The target was the tail terminator from Xanthomonadaceae, possibly a single domain of it: MSDTAIYDAFANLVITFAASIDLPCSYPGRGFTPPTGADARWLELQWFPNQAQNYATDDEDGGLQQGFGQLAACYRPGPGIIVGTQLTDQIRAAFRKGTTFAGVRVYRPPWTSSIIVDPERIMHPVTIAWRGFVSG

The starting binder was a nanobody, numbered sequentially along its chain: QVQLAETGGGLVQPGGARTLSCAASESLSRMVLAGWYRQAPGKPRELVAEIVDRGDPYYGDSLKGRFTISRDNAANTVNLQMNNLAPEDTALYYCNAVKLIRFSGHNYWGQGTQVTVSS

Folding the sequences together gives this model.
Amino acid sequence: MSDTAIYDAFANLVITFAASIDLPCSYPGRGFTPPTGADARWLELQWFPNQAQNYATDDEDGGLQQGFGQLAACYRPGPGIIVGTQLTDQIRAAFRKGTTFAGVRVYRPPWTSSIIVDPERIMHPVTIAWRGFVSG
Amino acid sequence: QVQLAETGGGLVQPGGARTLSCAASESLSRMVLAGWYRQAPGKPRELVAEIVDRGDPYYGDSLKGRFTISRDNAANTVNLQMNNLAPEDTALYYCNAVKLIRFSGHNYWGQGTQVTVSS
Repeated sequence: MSDTAIYDAFANLVITFAASIDLPCSYPGRGFTPPTGADARWLELQWFPNQAQNYATDDEDGGLQQGFGQLAACYRPGPGIIVGTQLTDQIRAAFRKGTTFAGVRVYRPPWTSSIIVDPERIMHPVTIAWRGFVSG
Repeated sequence: QVQLAETGGGLVQPGGARTLSCAASESLSRMVLAGWYRQAPGKPRELVAEIVDRGDPYYGDSLKGRFTISRDNAANTVNLQMNNLAPEDTALYYCNAVKLIRFSGHNYWGQGTQVTVSS
């Protein structure tokens, strides 16, 4: 399974999830304008596929593919962090351990890191770790 | 640039125990993930154990509860307690830490520490 196929499959899961909760989402390499208004909410996807190169020692054996998707719940400051924690609860449920895509799997429960506070938005990043063998 | 320094390797008899320690040059609280991998000669590097900022540790499938990973915030180390060692545990053990910063993932590796289980 190629890096392209892994990203495409994961991005499709994010598209489906975002639609299910009626939120816009920013995707890597695409333009995005956050929604306006004090009650705006949106998602932001980042993609980190950098582990396969460290483990490939023989083309014939294939290789372990691993990496991270990071899906952040974003909202405007003001209403408190429950807006974010409710969204991150939904993200963790949608991408739970065992979720498969393109022959790889979410191999541990997704986890949140420290929230990021900017003047125009608050971000709760959720890290989704995936692994699998790549057939050659 | 984060630097990782492993200690605790060496020669061990079968059935013995060993604790590996990994000291980081930057606070481990800035890492989304830290852990231990190993590579035996002629084999691919494999996950031994990993630990996140918040959450349960994860262990590679072959370890069966013999290994315990922990994080010491006061020492800023990630430690691997290995029990009931067998010859198949002979490998170069690498510390790994991952830092995810907007649009960039950084994957840091130590130089490795050798554990040799001799019969």

All structures and effects described here were predicted by a structural model and remain unverified by experiment.

The first mutant carried L100H in CDR3, where leucine packed against the target's Phe48, Phe68 and Gln70. The mutation was predicted to diminish binding. The model could not place this mutant reliably, perhaps because a polar imidazole suited the two phenylalanines less well than a hydrophobic side chain did.

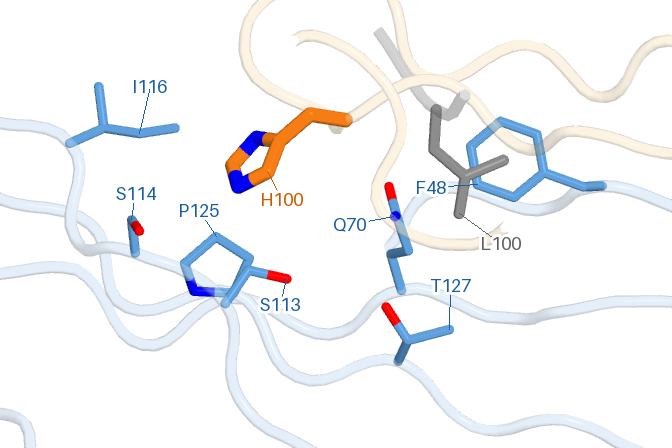
L100H near target Phe48 and Gln70, with the old side chain gray, the new one orange and target residues blue. Only one of the repeated predictions is pictured each time, with dashes for its possible hydrogen bonds; only those that persist from model to model count as bonds in the text.

S104D, again on the starting design, replaced a CDR3 serine that grazed the target's Phe48. The score was essentially unchanged. Aspartate made no lasting contact, suggesting that its charge had little to engage.

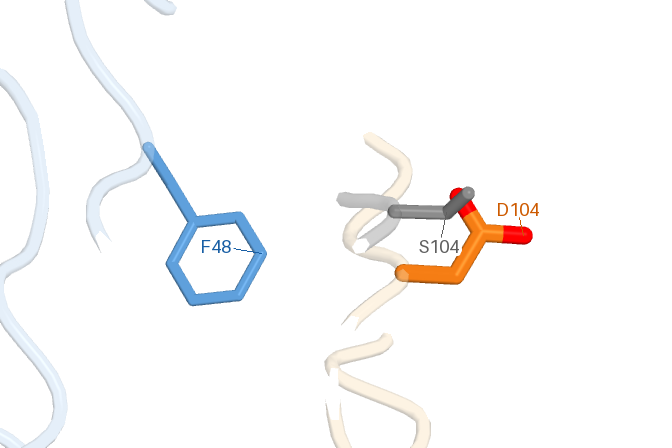
S104D beside target Phe48.

F103Y added a hydroxyl to a CDR3 ring that lightly touched the target's Gln46 and Phe48. This mutant was superior by the score and became the best design so far. Tyr103 only brushed target Trp47, Phe48 and Pro49, but the pose shifted. Binder Val32 traded a backbone hydrogen bond to target Trp111 for packing, framework Pro44 and Leu47 met target Phe133 and Tyr107, and binder Arg102 left the like-charged target Arg121. The gain may have come from this rearrangement.

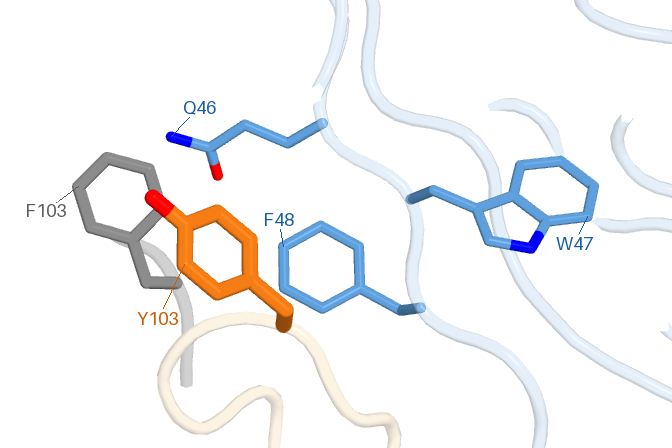
F103Y with target Gln46, Trp47 and Phe48.

Y103R exchanged the new tyrosine, at the edge of the target's Trp47–Pro49 strand, for a positive side chain. By the model, the mutant was less likely to bind. Arginine skimmed the same three residues, so the contacts did not explain the difference.

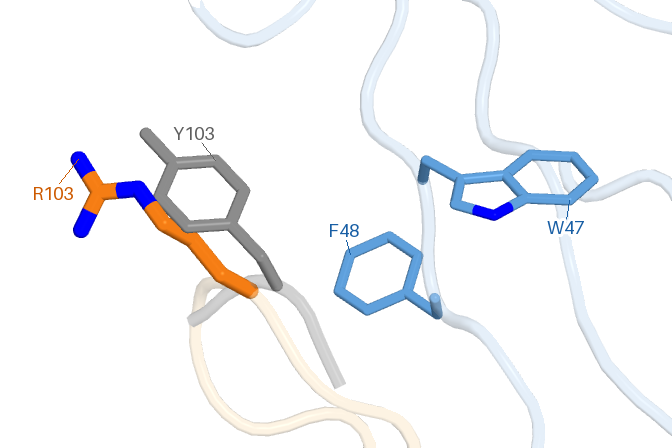
Y103R next to target Trp47 and Phe48.

In CDR2, D53V replaced an aspartate in marginal contact with the target's Trp111 and Ser113. Predicted binding diminished. Valine held no steady contact, and binder Val32 slipped off Trp111, although framework Tyr37 engaged target Arg131. A polar group probably suited this spot better, since both target neighbors can form hydrogen bonds.

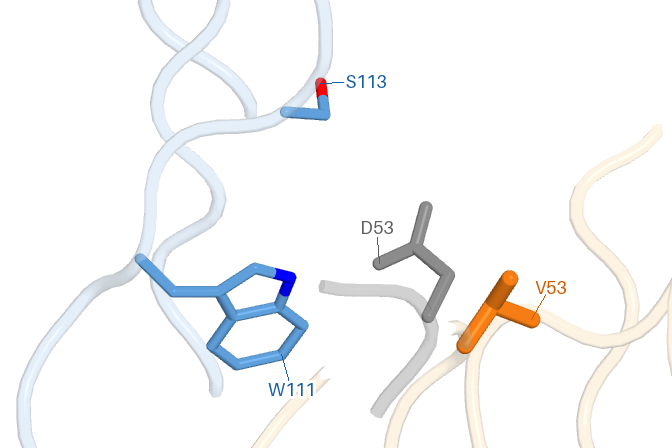
D53V with target Trp111 and Ser113.

E50K reversed the charge of a CDR2 glutamate that formed a salt bridge with the target's Arg108, hydrogen-bonded to its Tyr107 and packed against both. The mutant was far inferior by the score. No dependable pose emerged, presumably because an attraction to Arg108 had become a repulsion.

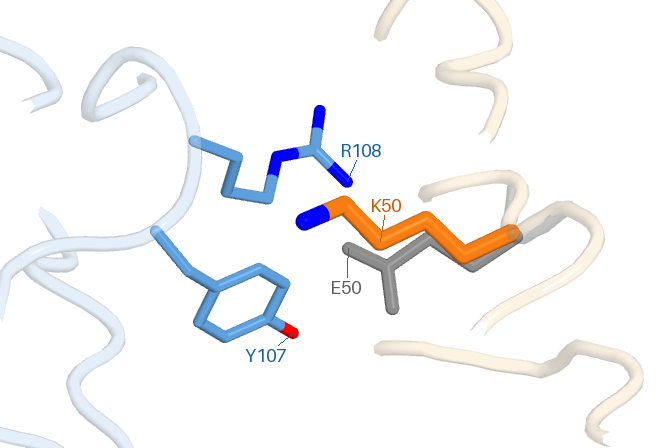
E50K, overlaid on the earlier design's pose, with target Tyr107 and Arg108.

Y103W put a larger ring in place of the tyrosine bordering target Trp47, Phe48 and Pro49. The model judged binding less likely and found no convincing placement. Indole may have been too bulky, though such light contacts left it unclear why tyrosine outdid phenylalanine, arginine and tryptophan alike.

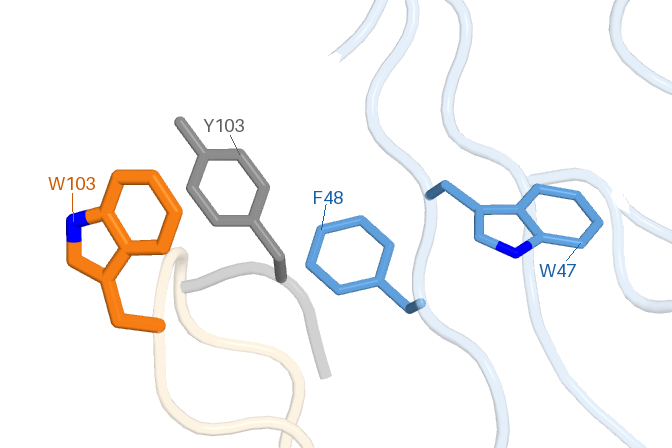
Y103W, superimposed on the earlier pose, near target Trp47 and Phe48.

G105S gave a side chain to a CDR3 glycine whose backbone hydrogen-bonded to that of the target's Pro49 and Gln51. It was predicted to boost binding and was carried forward alongside F103Y. Serine kept those bonds, added others to the backbone of target Phe48 and Pro49, and packed against target Phe48 and Phe68. Binder Asn107 also gained a hydrogen bond to target Gln66, while some packing was lost elsewhere. The small hydroxyl side chain apparently fastened the loop to the strand without disturbing the backbone pairing.

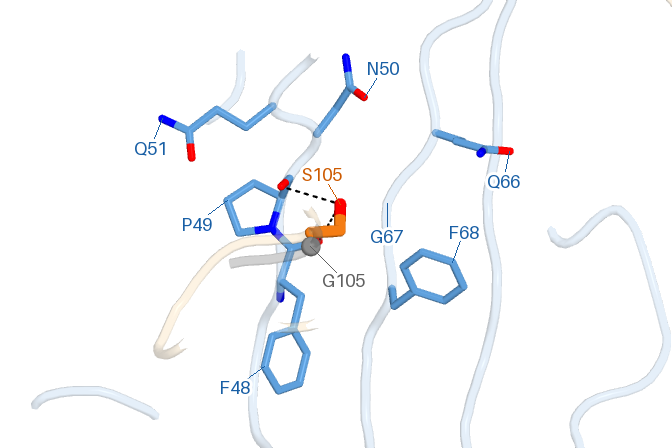
G105S among target Phe48, Pro49, Gln51 and Phe68.

The next mutant combined E50L and N107L. Binder Glu50 engaged target Tyr107 and Arg108, while Asn107 in CDR3 hydrogen-bonded to target Asn50 and Gln66 and paired with the backbone of target Gln51 and Gln53. The pair was predicted to diminish binding sharply. The pose became uncertain. Leucine can supply neither a salt bridge nor side-chain hydrogen bonds, so either mutation could have been responsible.

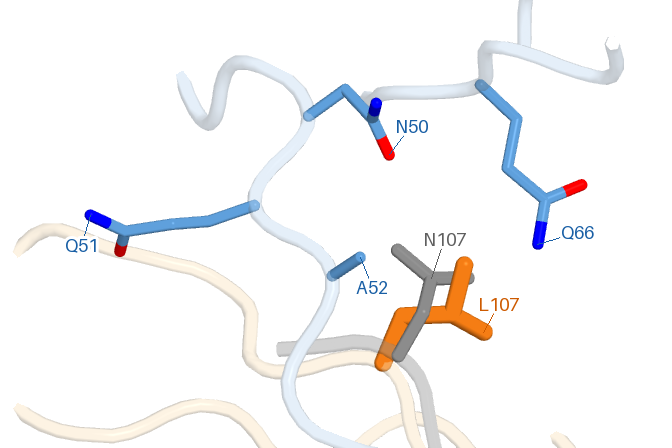
N107L, laid over the earlier pose, with target Asn50, Gln51 and Gln66.

Y58D was paired with S105I. Tyr58 in CDR2 packed on the target's Arg108 and Pro109 and hydrogen-bonded to its Lys97 and the backbone of its Tyr107; binder Ser105 sat against target Phe48, Pro49 and Phe68. This mutant was much less likely to bind, by the model, which gave it no reliable pose. Losing the ring at 58 and crowding a branched, nonpolar side chain into 105 were both plausible causes.

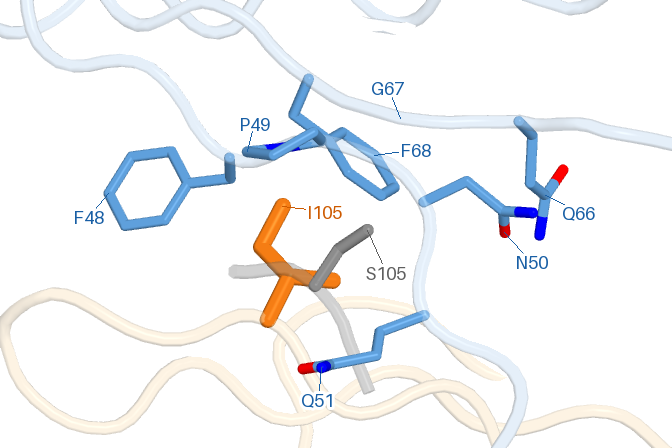
S105I, placed on the earlier pose, with target Phe48, Pro49 and Phe68.

P57T and N107D came together. Pro57 in CDR2 had no steady target contact, whereas binder Asn107 bonded to target Asn50, Gln66 and the backbone of Gln51 and Gln53. The mutant proved superior by the score, and both mutations joined the best design so far. Thr57 stayed clear of the target, and Asp107 kept only the bond to Asn50. In a shifted pose, binder Asp53 hydrogen-bonded to target Trp111 and Ser113 and binder Leu100 packed on target Gln70, while binder Glu50 and Arg54 lost bonds to target Tyr107 and Ser114. The new seating may have helped, but neither mutation could be credited alone.

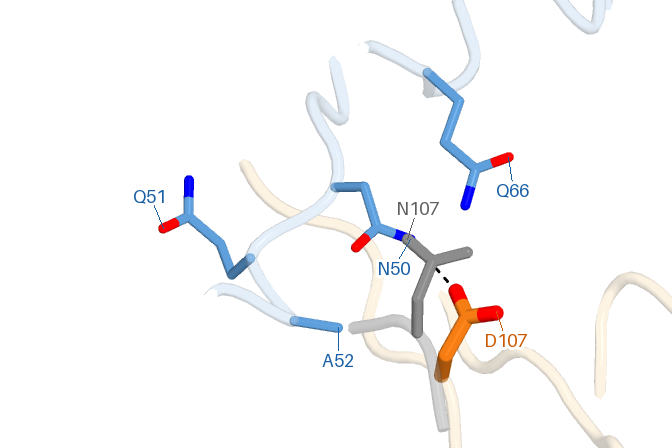
N107D with target Asn50, Gln51 and Gln66.

Y58F with S104R altered the binder tyrosine resting on target Arg108 and Pro109 and the serine now resting on target Gln51. Predicted binding fell steeply. Phe58 retained only Pro109, while Arg104 touched target Pro49 and Gln51. The lost Arg108 contact was a possible cause, but this mutant could not separate the two mutations.

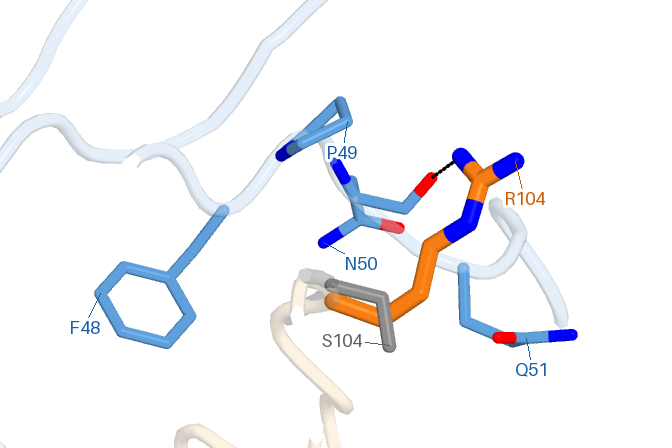
S104R near target Pro49 and Gln51.

Y58F alone removed just the hydroxyl from the ring lying on target Arg108 and Pro109. By the score, it was far inferior to the best design so far. The ring again lost Arg108, and framework Trp109 moved from target Tyr55 to Ala56. Y58F was therefore enough to account for the previous drop. The hydroxyl may have helped position the ring, although it made no evident hydrogen bond in the parent's pose.

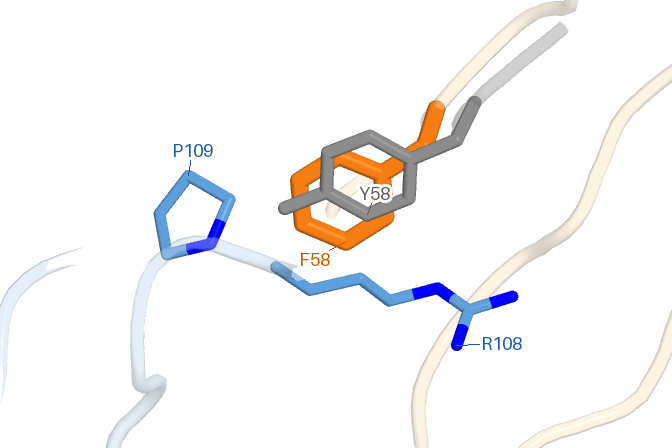
Y58F with target Arg108 and Pro109.

V52S changed a CDR2 valine packed against the target's Trp111. The model rated this mutant less likely to bind. Serine still touched Trp111, and binder Val32 and Leu33 joined it, but the contacts of binder Asp53 with target Ser113 and binder Leu100 with target Gln70 disappeared. A smaller, polar side chain probably covered the indole less well.

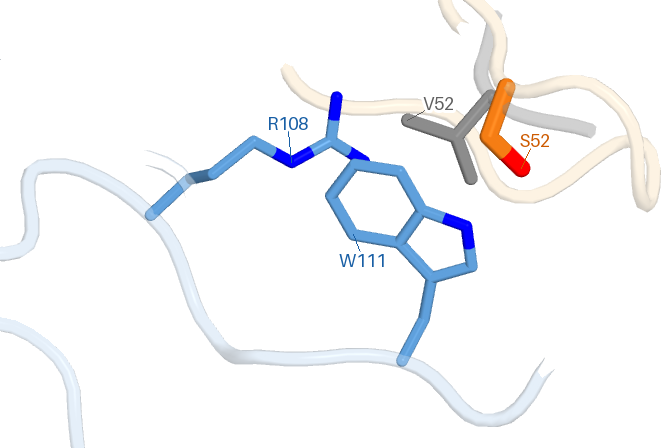
V52S with target Arg108 and Trp111.

R54S was combined with S104R. Arg54 in CDR2 packed on target Trp111 but lay close to the like-charged target Arg92, and binder Ser104 packed on target Gln51. Predicted binding hardly changed, and neither mutation was kept. Ser54 preserved the Trp111 contact without the charge conflict, and Arg104 packed on target Pro49. Both mutations may have been neutral, or they may have offset each other.

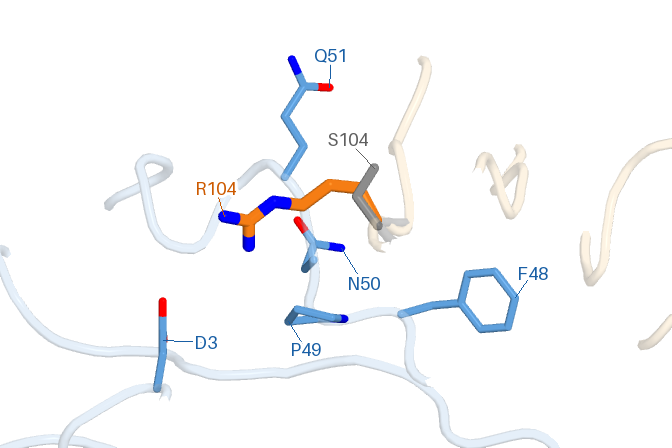
S104R alongside target Phe48, Pro49 and Gln51.

D56E with S104R lengthened a CDR2 aspartate that grazed target Trp111 and again replaced the serine on target Gln51. The result was inferior by the score. Glu56 remained peripheral, and Arg104 only brushed the target from Trp47 to Gln51. Exchanging firm packing for glancing contact may have been costly, but neither mutation was tested alone.

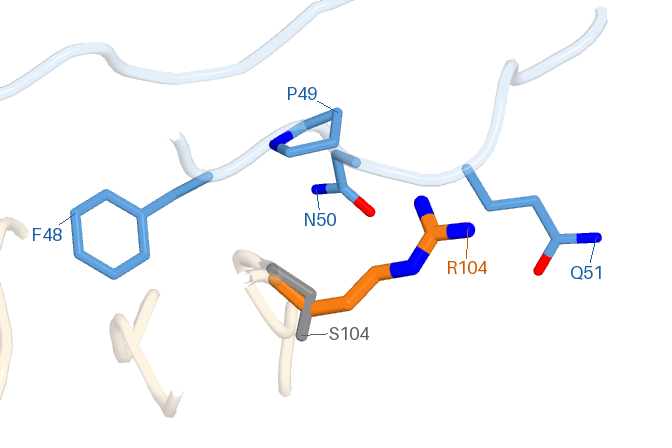
S104R beside target Phe48, Pro49, Asn50 and Gln51.

The best design overall carried P57T, F103Y, G105S and N107D. It was far superior to the start by the score, and its interface was modelled with moderate confidence.

Its sequence was: QVQLAETGGGLVQPGGARTLSCAASESLSRMVLAGWYRQAPGKPRELVAEIVDRGDTYYGDSLKGRFTISRDNAANTVNLQMNNLAPEDTALYYCNAVKLIRYSSHDYWGQGTQVTVSS

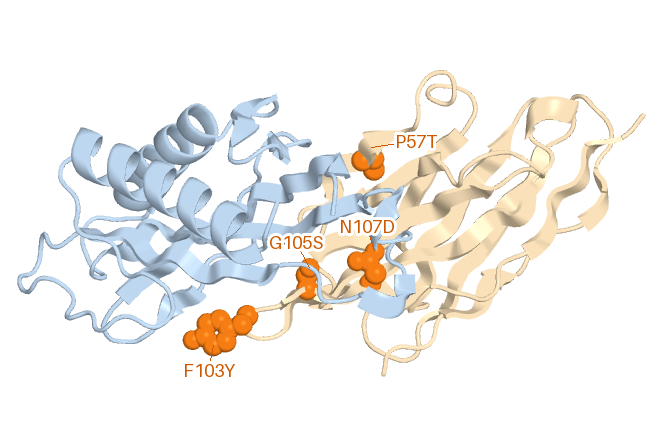
The final complex, with the target pale blue, the binder pale orange and side chains that differ from the start as orange spheres.

The predictions favored hydrophobic cover for the target's Phe48 and Phe68, supplied by binder Val32, Leu33, Val98 and Leu100, with framework Trp109 on target Tyr55. Along the target's Phe48–Gln51 stretch, they favored backbone pairing and a small hydroxyl side chain at binder position 105. Binder Asp107 offered a polar partner to target Asn50, and tyrosine fared best at binder position 103. The target's Arg108 and Pro109 called for an acid at binder position 50 and tyrosine specifically at 58, while its Trp111 and Ser113 were suited by a nonpolar residue at 52 and a hydrogen-bonding one at 53.

The model disfavored a positive charge facing target Arg108, loss of the binder's Tyr58 hydroxyl, histidine at 100, serine at 52, valine at 53, and arginine or tryptophan at 103. Aliphatic replacements at binder positions 50, 105 and 107 also fared poorly, though only in double mutants, and neither charge showed a benefit at 104.